Researcher: The target is the glycine cleavage system H protein from Metamycoplasmataceae: MKKFANYLIVEKENNDYIVSMSPELQDDIGSVWYLKLHEEKSDVSAGEVIIDLEASKTIASIKVPLSGKIIEWNKEAVETPKDLSSASRDKNWLVKMTNVDPKEFENLEDY

The starting design is an antibody Fv: VH: QVQLVQSGAEVKKPGSSVKVSCKASGGTFSDLNIHWVRQAPGQGLEWMGGILLFLGSIDYNQRFKGRVTITADESTSTAYMELSSLRSEDTAVYYCARNAGRGEEGSTMAYWGQGTLVTVSS VL: DIVMTQTPLSLSVTPGQPASISCRSSQSLEEDPIPGQLHWYLQKPGQSPQLLIYFVSKRASGVPDRFSGSGSGTDFTLKISRVEAEDVGVYYCMQDFQLPFTFGQGTKLEIK

Predicted starting complex, target first:
């Protein structure tokens, strides 16, 4: 089940939630050349900025779509920012979250 | 029906500011990216800046050196462009334009408003 | 800034004859997997610009099939297979590959 929020795709995998770039976001921002992960954040509320992107068509702040705990960051994208322009989720994922209220996820727009 | 309707023509003195409105109808305003383009008499098109409403970002053409301010009011589905410190060289038709829509293929500037003539007379 | 150069700047065409407009960019407008970010507009006399072609070769809704676009990298072409009186105006290429977005100087098409 794929959900859409804050221009991002959210997928549930087991008890965890994977947040990834969407094609819509990729189209609006163009090629990503720099990102900053706000790795000091762990427990977050929906709407908090977690990543800043600099891309060919704009500079953007990525807001987390769900409240919960960030347990993994795509740190490889910091070294290779163009991974975020890929169609492959193996490359364009952003964060993995846990402690998410399932009702909050279920209320997101279907993708 | 997709439509962008702009405010009417204005005559301004040098040194003043102008604020042009662009009201969007048809679809969801917060899904839109709104861009501003100007055209001096007999001249080509020049991109001024844009606001990406769903993403929440604003970008400006640095050629204007901070004289342009782009804002939007979701409650009225209206975008605004304000140009300050007007000079005679700013006499132009000012257009707003929008993307095709969220998830739709197309140019960043797929649909255009009717244009607003701003005349700066010394 | 990406410089967009159109040729010719002016065209006078007999109705029913073909027309061709070239647009060249100072750098590539495509980067895998990003398709060519080159678009064509027509501004008819007294009107706003209207989108004709997006992503190099795709016709916008309602645009007749006598309009076609082609090209790659830095070189792009708009063709009109049979010019009609309603095609009069100024044609612009535009890139939204990177900021600032830029237009070509325009090509004025007139009927002989």
């Amino acid at each position: 089940m794929k959900k859409f929020a804050n221009y991002l795709i959210v997928e549930k995998e087991n008890n965890d939630y994977i947040v990834s770039m969407s094609p819509e976001l990729q189209d609006d921002i163009g090629s990503v050349w720099y990102l900053k992960l706000h790795e000091e954040k762990s427990d977050v509320s929906a709407g908090e900025v977690i990543i800043d992107l600099e891309a060919s068509k704009t500079i953007a702040s990525i807001k987390v779509p769900l409240s919960g705990k960030i347990i993994e960051w795509n740190k490889e994208a910091v070294e290779t920012p163009k991974d975020l322009s890929s169609a492959s989720r193996d490359k364009n994922w952003l964060v993995k979250m846990t402690n998410v209220d399932p009702k909050e996820f279920e209320n997101l727009e279907d993708y | 029906q997709v439509q962008l309707v702009q405010s009417g023509a204005e005559v301004k003195k040098p040194g003043s500011s102008v604020k042009v409105s662009c009201k969007a109808s048809g679809g969801t305003f917060s899904d839109l990216n709104i861009h501003w383009v100007r055209q001096a008499p007999g001249q080509g098109l020049e991109w001024m800046g844009g606001i990406l409403l769903f993403l929440g970002s604003i970008d400006y053409n640095q050629r204007f050196k901070g004289r342009v301010t782009i804002t939007a009011d979701e409650s009225t589905s209206t975008a605004y462009m304000e140009l300050s410190s007007l000079r005679s060289e700013d006499t132009a038709v000012y257009y707003c334009a929008r993307n095709a829509g969220r998830g739709e293929e197309g140019s960043t500037m797929a649909y255009w408003g009717q244009g607003t003539l701003v005349t700066v007379s010394s | 800034d990406i410089v967009m150069t159109q040729t010719p700047l002016s065209l006078s065409v007999t109705p029913g004859q073909p027309a061709s407009i070239s647009c060249r960019s100072s750098q590539s407008l495509e980067e895998d997997p990003i398709p060519g970010q080159l678009h064509w507009y027509l501004q008819k006399p007294g009107q706003s610009p209207q989108l004709l072609i997006y992503f190099v070769s795709k016709r916008a809704s309602g645009v007749p099939d006598r309009f076609s676009g082609s090209g790659s990298g830095t070189d792009f072409t708009l063709k009109i297979s049979r010019v009609e009186a309603e095609d009069v105006g100024v044609y612009y290429c535009m890139q939204d590959f990177q900021l600032p977005f830029t237009f070509g100087q325009g090509t004025k098409l007139e009927i002989k």

Modeller: All structures and binding effects here are computed predictions, not measurements.

Researcher: I number each chain sequentially, marking the binder's heavy and light chains H: and L: and leaving target residues unprefixed. The first candidate is H:D59L. In CDR-H2, H:Asp59 rests against the target's Thr58 and hydrogen-bonds to it. Is this variant a weaker or stronger partner?

Modeller: Weaker, the prediction suggests. Leucine still touches Thr58 but cannot make the hydrogen bond, which probably accounts for some of the loss. H:Leu52 also loses contact with Thr58, and L:Gln98 with Ser56. The starting design stays.

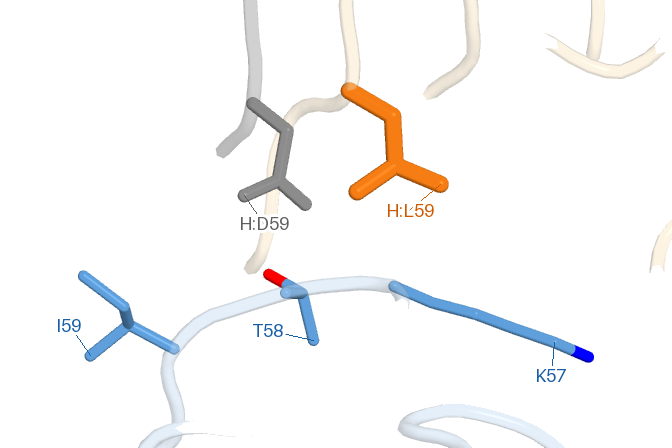
H:D59L beside Lys57, Thr58 and Ile59, with the old side chain gray, the new one orange and target residues blue. In every panel, a dashed line is a polar contact in that particular model; the text goes by what most predictions agree on, which may be fewer bonds.

Researcher: In CDR-L3, L:Leu99 lies against Lys57 and shares a backbone-to-backbone hydrogen bond with Ser56. Is L:L99W something I'd regret ordering, binding-wise?

Modeller: Probably; predicted binding gets worse, so leucine stays. Tryptophan keeps those interactions and also reaches Thr58. The contacts don't explain the decline.

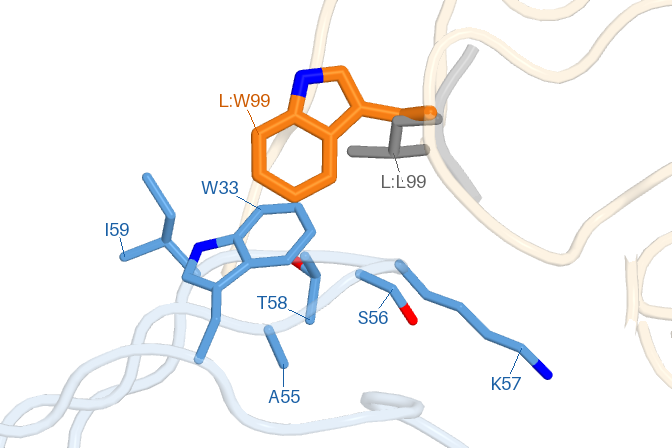
L:L99W with target residues Trp33, Ser56, Lys57 and Thr58 among those drawn.

Researcher: H:Arg102 in CDR-H3 sits against Phe4 and Tyr7 and forms a salt bridge with Glu109. Verdict on H:R102V?

Modeller: Highly detrimental in the prediction, and the edit is dropped. Valine touches Tyr7 and Glu24 but gives up Phe4 and the salt bridge. This site seems to need arginine's combination of a long side chain to lie along aromatic rings and a positive tip to meet the glutamate.

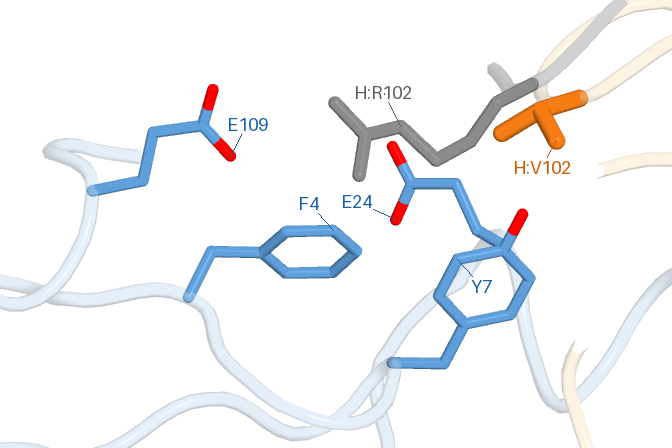
H:R102V among target residues Phe4, Tyr7, Glu24 and Glu109.

Researcher: H:Leu52 in CDR-H2 contacts Thr58. Would you expect H:L52M to loosen the binder's hold?

Modeller: No, the modelled hold is about the same. Methionine touches Asp28 as well as Thr58, but exchanging similar nonpolar side chains apparently matters little here. The starting design remains the best so far.

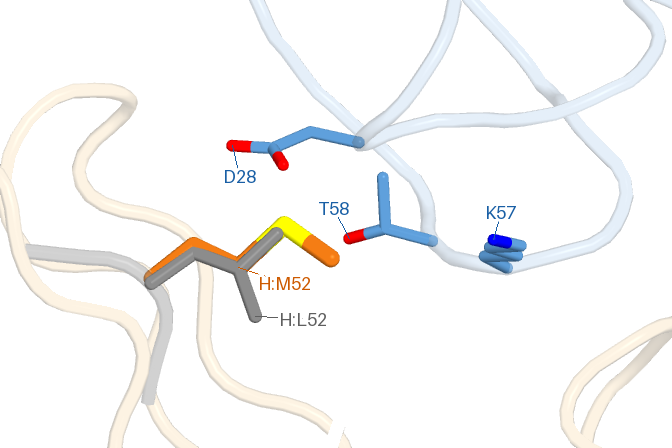
H:L52M near target residues Asp28, Lys57 and Thr58.

Researcher: L:Glu31 in CDR-L1 makes a salt bridge with Lys82. Does L:E31D outperform the best design so far at binding?

Modeller: No, they are predicted to perform alike. The shorter aspartate keeps the bridge and adds a hydrogen bond to the target's Ser31. Either acid seems able to supply the charge, and the edit isn't carried forward.

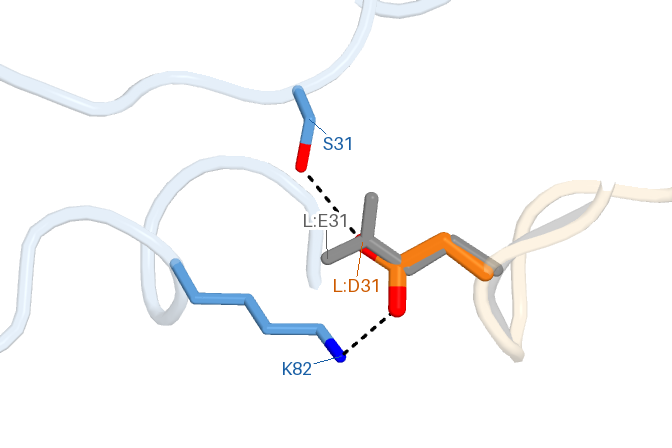
L:E31D with target residues Ser31 and Lys82.

Researcher: H:Leu55 in CDR-H2 nestles among Tyr7, Leu25 and Ala60. Is the H:L55Q candidate a weaker or stronger partner?

Modeller: Much weaker, as modelled. The binder adopts a different pose, with glutamine touching and hydrogen-bonding to Ser56 instead. Leucine likely anchors the original pose in a hydrophobic patch, where burying a polar amide would be costly. Leucine stays.

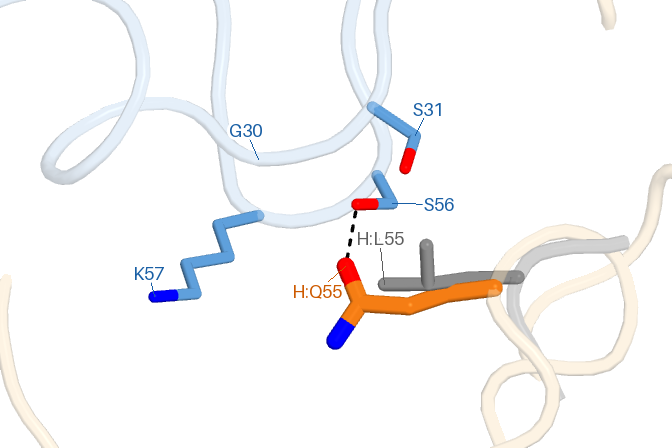
H:L55Q, with the old binder laid onto the new pose, near target residues Gly30, Ser31, Ser56 and Lys57.

Researcher: L:Asp96 in CDR-L3 only grazes Lys57. Would I regret ordering L:D96Y?

Modeller: Probably; binding is expected to weaken. Tyrosine makes fuller contact with Lys57, but removes a negative charge near that lysine. The attraction may be worth more than the added surface, and aspartate is retained.

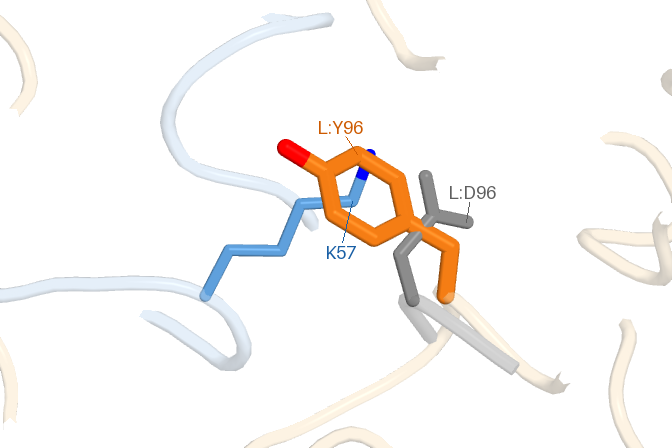
L:D96Y beside the target's Lys57.

Researcher: H:Ser57 in CDR-H2 hydrogen-bonds to Thr58. Verdict on H:S57G?

Modeller: Detrimental to predicted binding, so serine stays. Glycine has no lasting contact with the target. Losing the hydroxyl's hydrogen bond is the likely cause, and glycine may also make the loop more flexible.

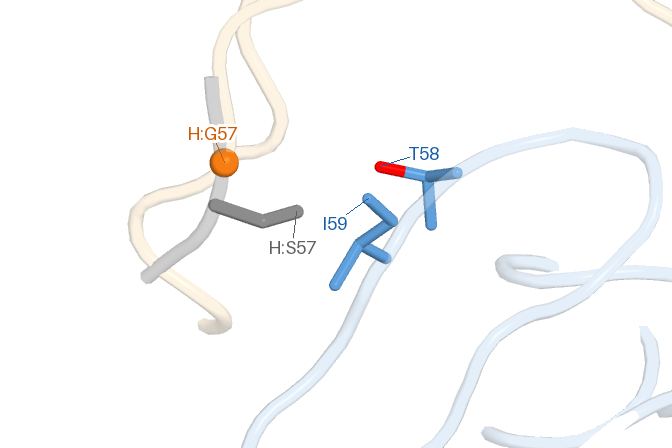
H:S57G next to target residues Thr58 and Ile59.

Researcher: H:Thr108 in CDR-H3 has only a marginal contact with Lys57. Would you expect H:T108P to loosen the hold?

Modeller: No, the computed hold is essentially unchanged. Proline makes no persistent target contact. Elsewhere, L:Asp96 gains a salt bridge with Lys57 while L:Gln98 loses touch with Ser56, changes that may offset each other. The starting design is still the best so far.

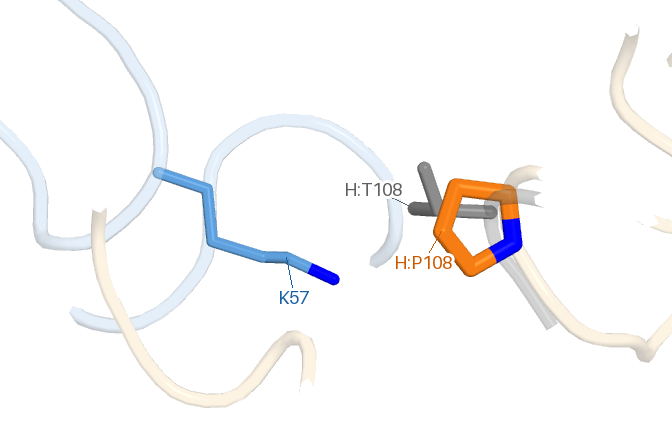
H:T108P with the target's Lys57.

Researcher: L:Ile34 in CDR-L1 leans on Ser31. Does L:I34R outperform the best design so far?

Modeller: Yes, it is predicted to bind better and is carried forward. Arginine lies against Gly30 and Ser31 and hydrogen-bonds to Ser31 and Ser56. H:Ser107 gains a hydrogen bond to Asp28, and L:Asp96 settles against Lys57 in a salt bridge, although L:Gln37 loses its hydrogen bond to that lysine. A long hydrogen-bond donor seems to suit these polar target loops, enough to outweigh placing its positive charge near Lys57.

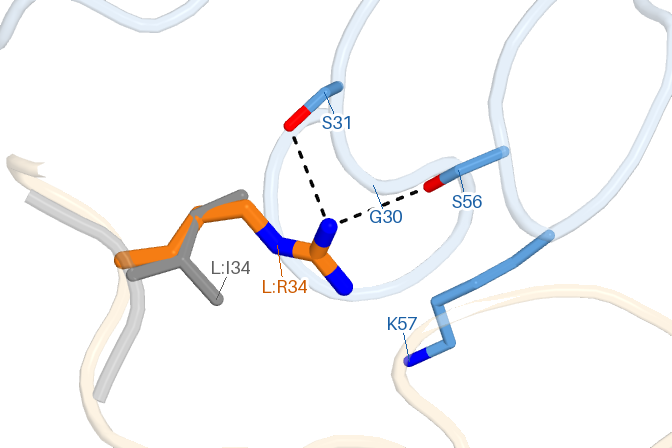
L:I34R among target residues Gly30, Ser31, Ser56 and Lys57.

Researcher: Its neighbour L:Pro33 touches Ser85. Does adding L:P33Y make a weaker or stronger partner?

Modeller: Stronger, it appears from the prediction. Tyrosine spreads across Lys82, Asp83, Ser85 and Ser86 and hydrogen-bonds to Asp83. Its broad ring and polar tip probably suit a polar surface that proline mostly cannot reach. L:P33Y+L:I34R becomes the best design so far.

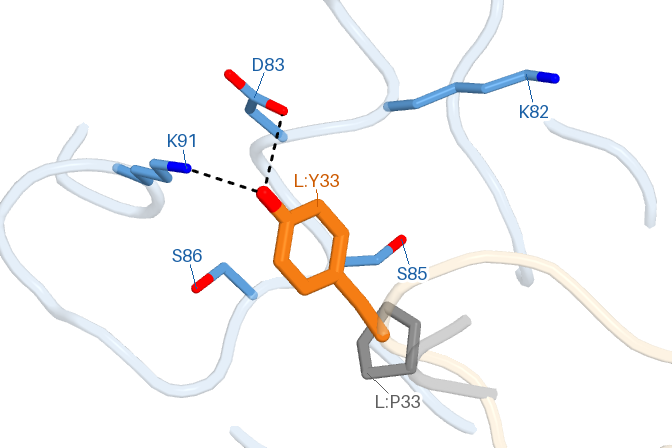
L:P33Y with target residues Lys82, Asp83, Ser85, Ser86 and Lys91.

Researcher: In that design, H:Arg102 still meets Phe4 and Tyr7 and pairs with Glu109. Is H:R102Y an order I'd regret?

Modeller: Probably; modelled binding gets far worse, so arginine stays. Tyrosine keeps the aromatic contacts but loses the salt bridge, as valine does, which points to the charge as important. H:Ser107 also loses its bond to Asp28, and Lys82 loses both its bridge to L:Glu31 and its contact with L:Tyr33.

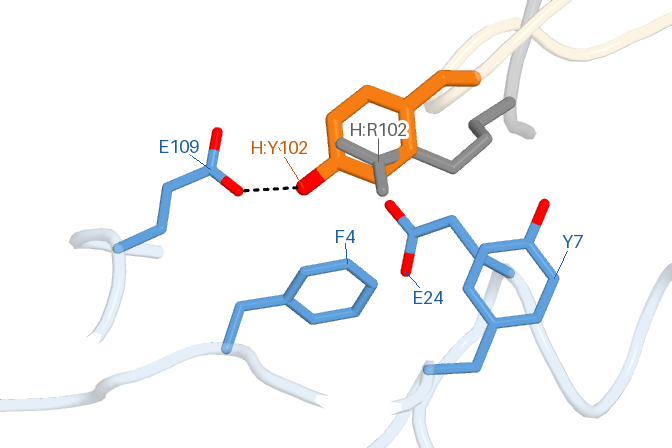
H:R102Y beside target residues Phe4, Tyr7, Glu24 and Glu109.

Researcher: L:Tyr33 covers Lys82, Asp83, Ser85 and Ser86, with a hydrogen bond to Asp83. Verdict on L:Y33V?

Modeller: Detrimental, as computed. Valine reaches only Ser85, much like proline, and L:Asp96 sits less closely against Lys57. This supports the idea that the position needs reach and perhaps a hydrogen-bonding group. Tyrosine is kept.

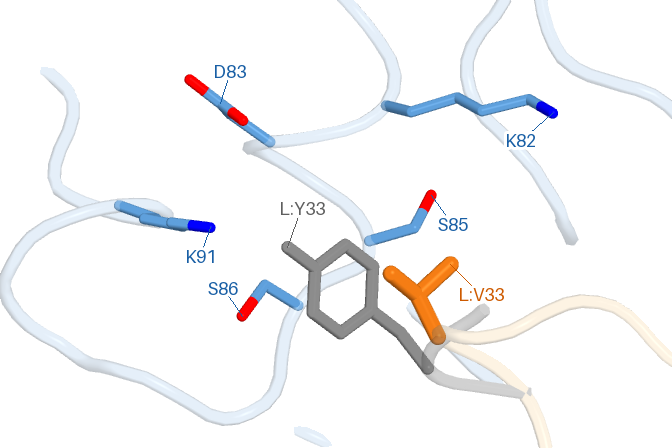
L:Y33V near target residues Lys82, Asp83, Ser85, Ser86 and Lys91.

Researcher: L:Phe101 in CDR-L3 presses against Lys57. Would you expect L:F101D to loosen the hold?

Modeller: Yes, the predicted hold loosens, and the edit is dropped. Despite its opposite charge, aspartate finds no stable contact with Lys57 or any other target residue. Also lost are the H:Arg102 contact with Tyr7, the L:Glu31 bridge to Lys82 and the L:Arg34 bond to Ser56. The ring probably supports the lysine's long side chain in a way a short acid cannot.

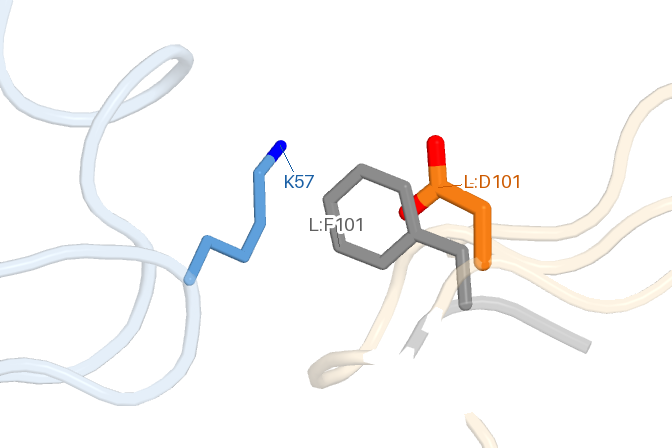
L:F101D next to the target's Lys57.

Researcher: H:Phe54 in CDR-H2 contacts Phe4 and Tyr7. Does the H:F54H candidate outperform the best design so far?

Modeller: Yes, it does in predicted binding, and the edit joins L:P33Y+L:I34R. Histidine gives up Phe4, stays against Tyr7 and hydrogen-bonds to Asp28. H:Asp31 gains a hydrogen bond to Tyr7 and H:Ser107 meets Asp27, while H:Leu55 loses Tyr7 and L:Gln98 loses Ser56. A polar ring plausibly fits this boundary between aromatic and acidic residues better than a purely hydrophobic one.

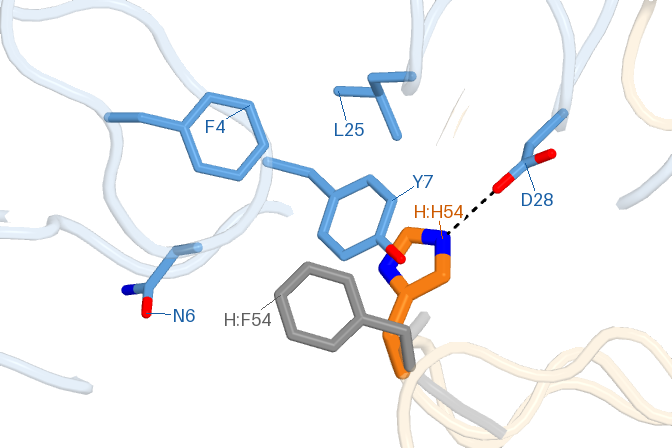
H:F54H among target residues Phe4, Asn6, Tyr7, Leu25 and Asp28.

Researcher: With that histidine present, H:Arg102 touches Phe4, Tyr7 and Glu24 and bridges to Glu109. Does H:R102Y make a weaker or stronger partner in this setting?

Modeller: Weaker, by the prediction, so arginine stays. Tyrosine preserves the contacts apart from the salt bridge, again suggesting that the charge matters. H:Ser107 shifts its hydrogen bonding from Asp28 to Asp27 while resting against Asp28, and L:Tyr33 loses its Lys82 contact and its bond to Asp83.

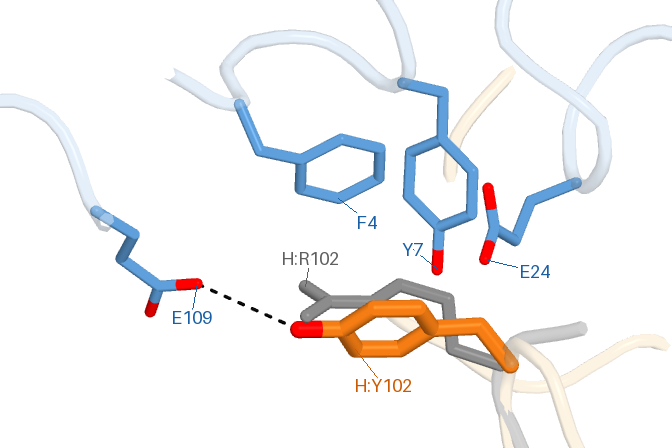
H:R102Y with target residues Phe4, Tyr7, Glu24 and Glu109.

Researcher: Which design is best overall?

Modeller: H:F54H+L:P33Y+L:I34R, which is predicted to bind far better than the start and has a confidently modelled interface. Its sequence is: VH: QVQLVQSGAEVKKPGSSVKVSCKASGGTFSDLNIHWVRQAPGQGLEWMGGILLHLGSIDYNQRFKGRVTITADESTSTAYMELSSLRSEDTAVYYCARNAGRGEEGSTMAYWGQGTLVTVSS VL: DIVMTQTPLSLSVTPGQPASISCRSSQSLEEDYRPGQLHWYLQKPGQSPQLLIYFVSKRASGVPDRFSGSGSGTDFTLKISRVEAEDVGVYYCMQDFQLPFTFGQGTKLEIK

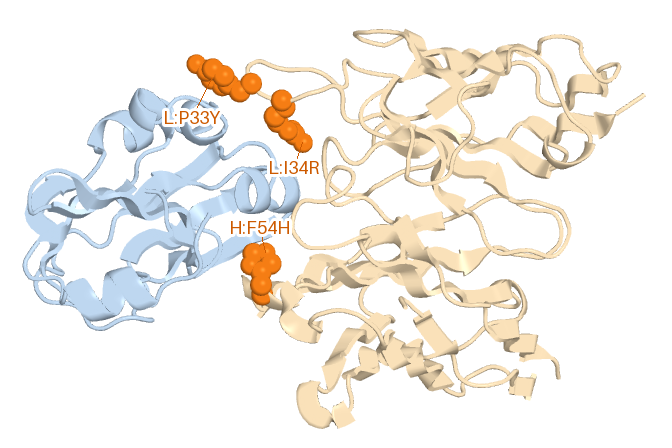
The whole final complex, with the target pale blue, the binder pale orange and the side chains of H:F54H+L:P33Y+L:I34R as orange spheres.

Researcher: What does this target want from a binder?

Modeller: On the heavy chain, the predictions most strongly favor keeping hydrophobic H:Leu55 against Leu25 and Ala60, and long, positive H:Arg102 across Phe4 and Tyr7 to Glu109. They also favor a polar ring, H:His54, between Tyr7 and Asp28, and hydrogen-bonding side chains, H:Ser57 and H:Asp59, at Thr58.

On the light chain, they favor large side chains that can hydrogen-bond in CDR-L1: L:Tyr33 over the surface around Asp83, and L:Arg34 reaching Ser31 and Ser56. Lys57 appears best served by the charge of L:Asp96 together with the nonpolar surfaces of L:Leu99 and L:Phe101.

The conservative edits H:L52M and L:E31D make little predicted difference, as does H:T108P. The predictions argue against putting an amide in place of H:Leu55, removing the charge of H:Arg102, giving up hydrogen bonds to Thr58, shrinking L:Tyr33 or replacing L:Phe101 with an acid. They also disfavor bulky aromatics in place of L:Asp96 or L:Leu99, even though these touch more of the target.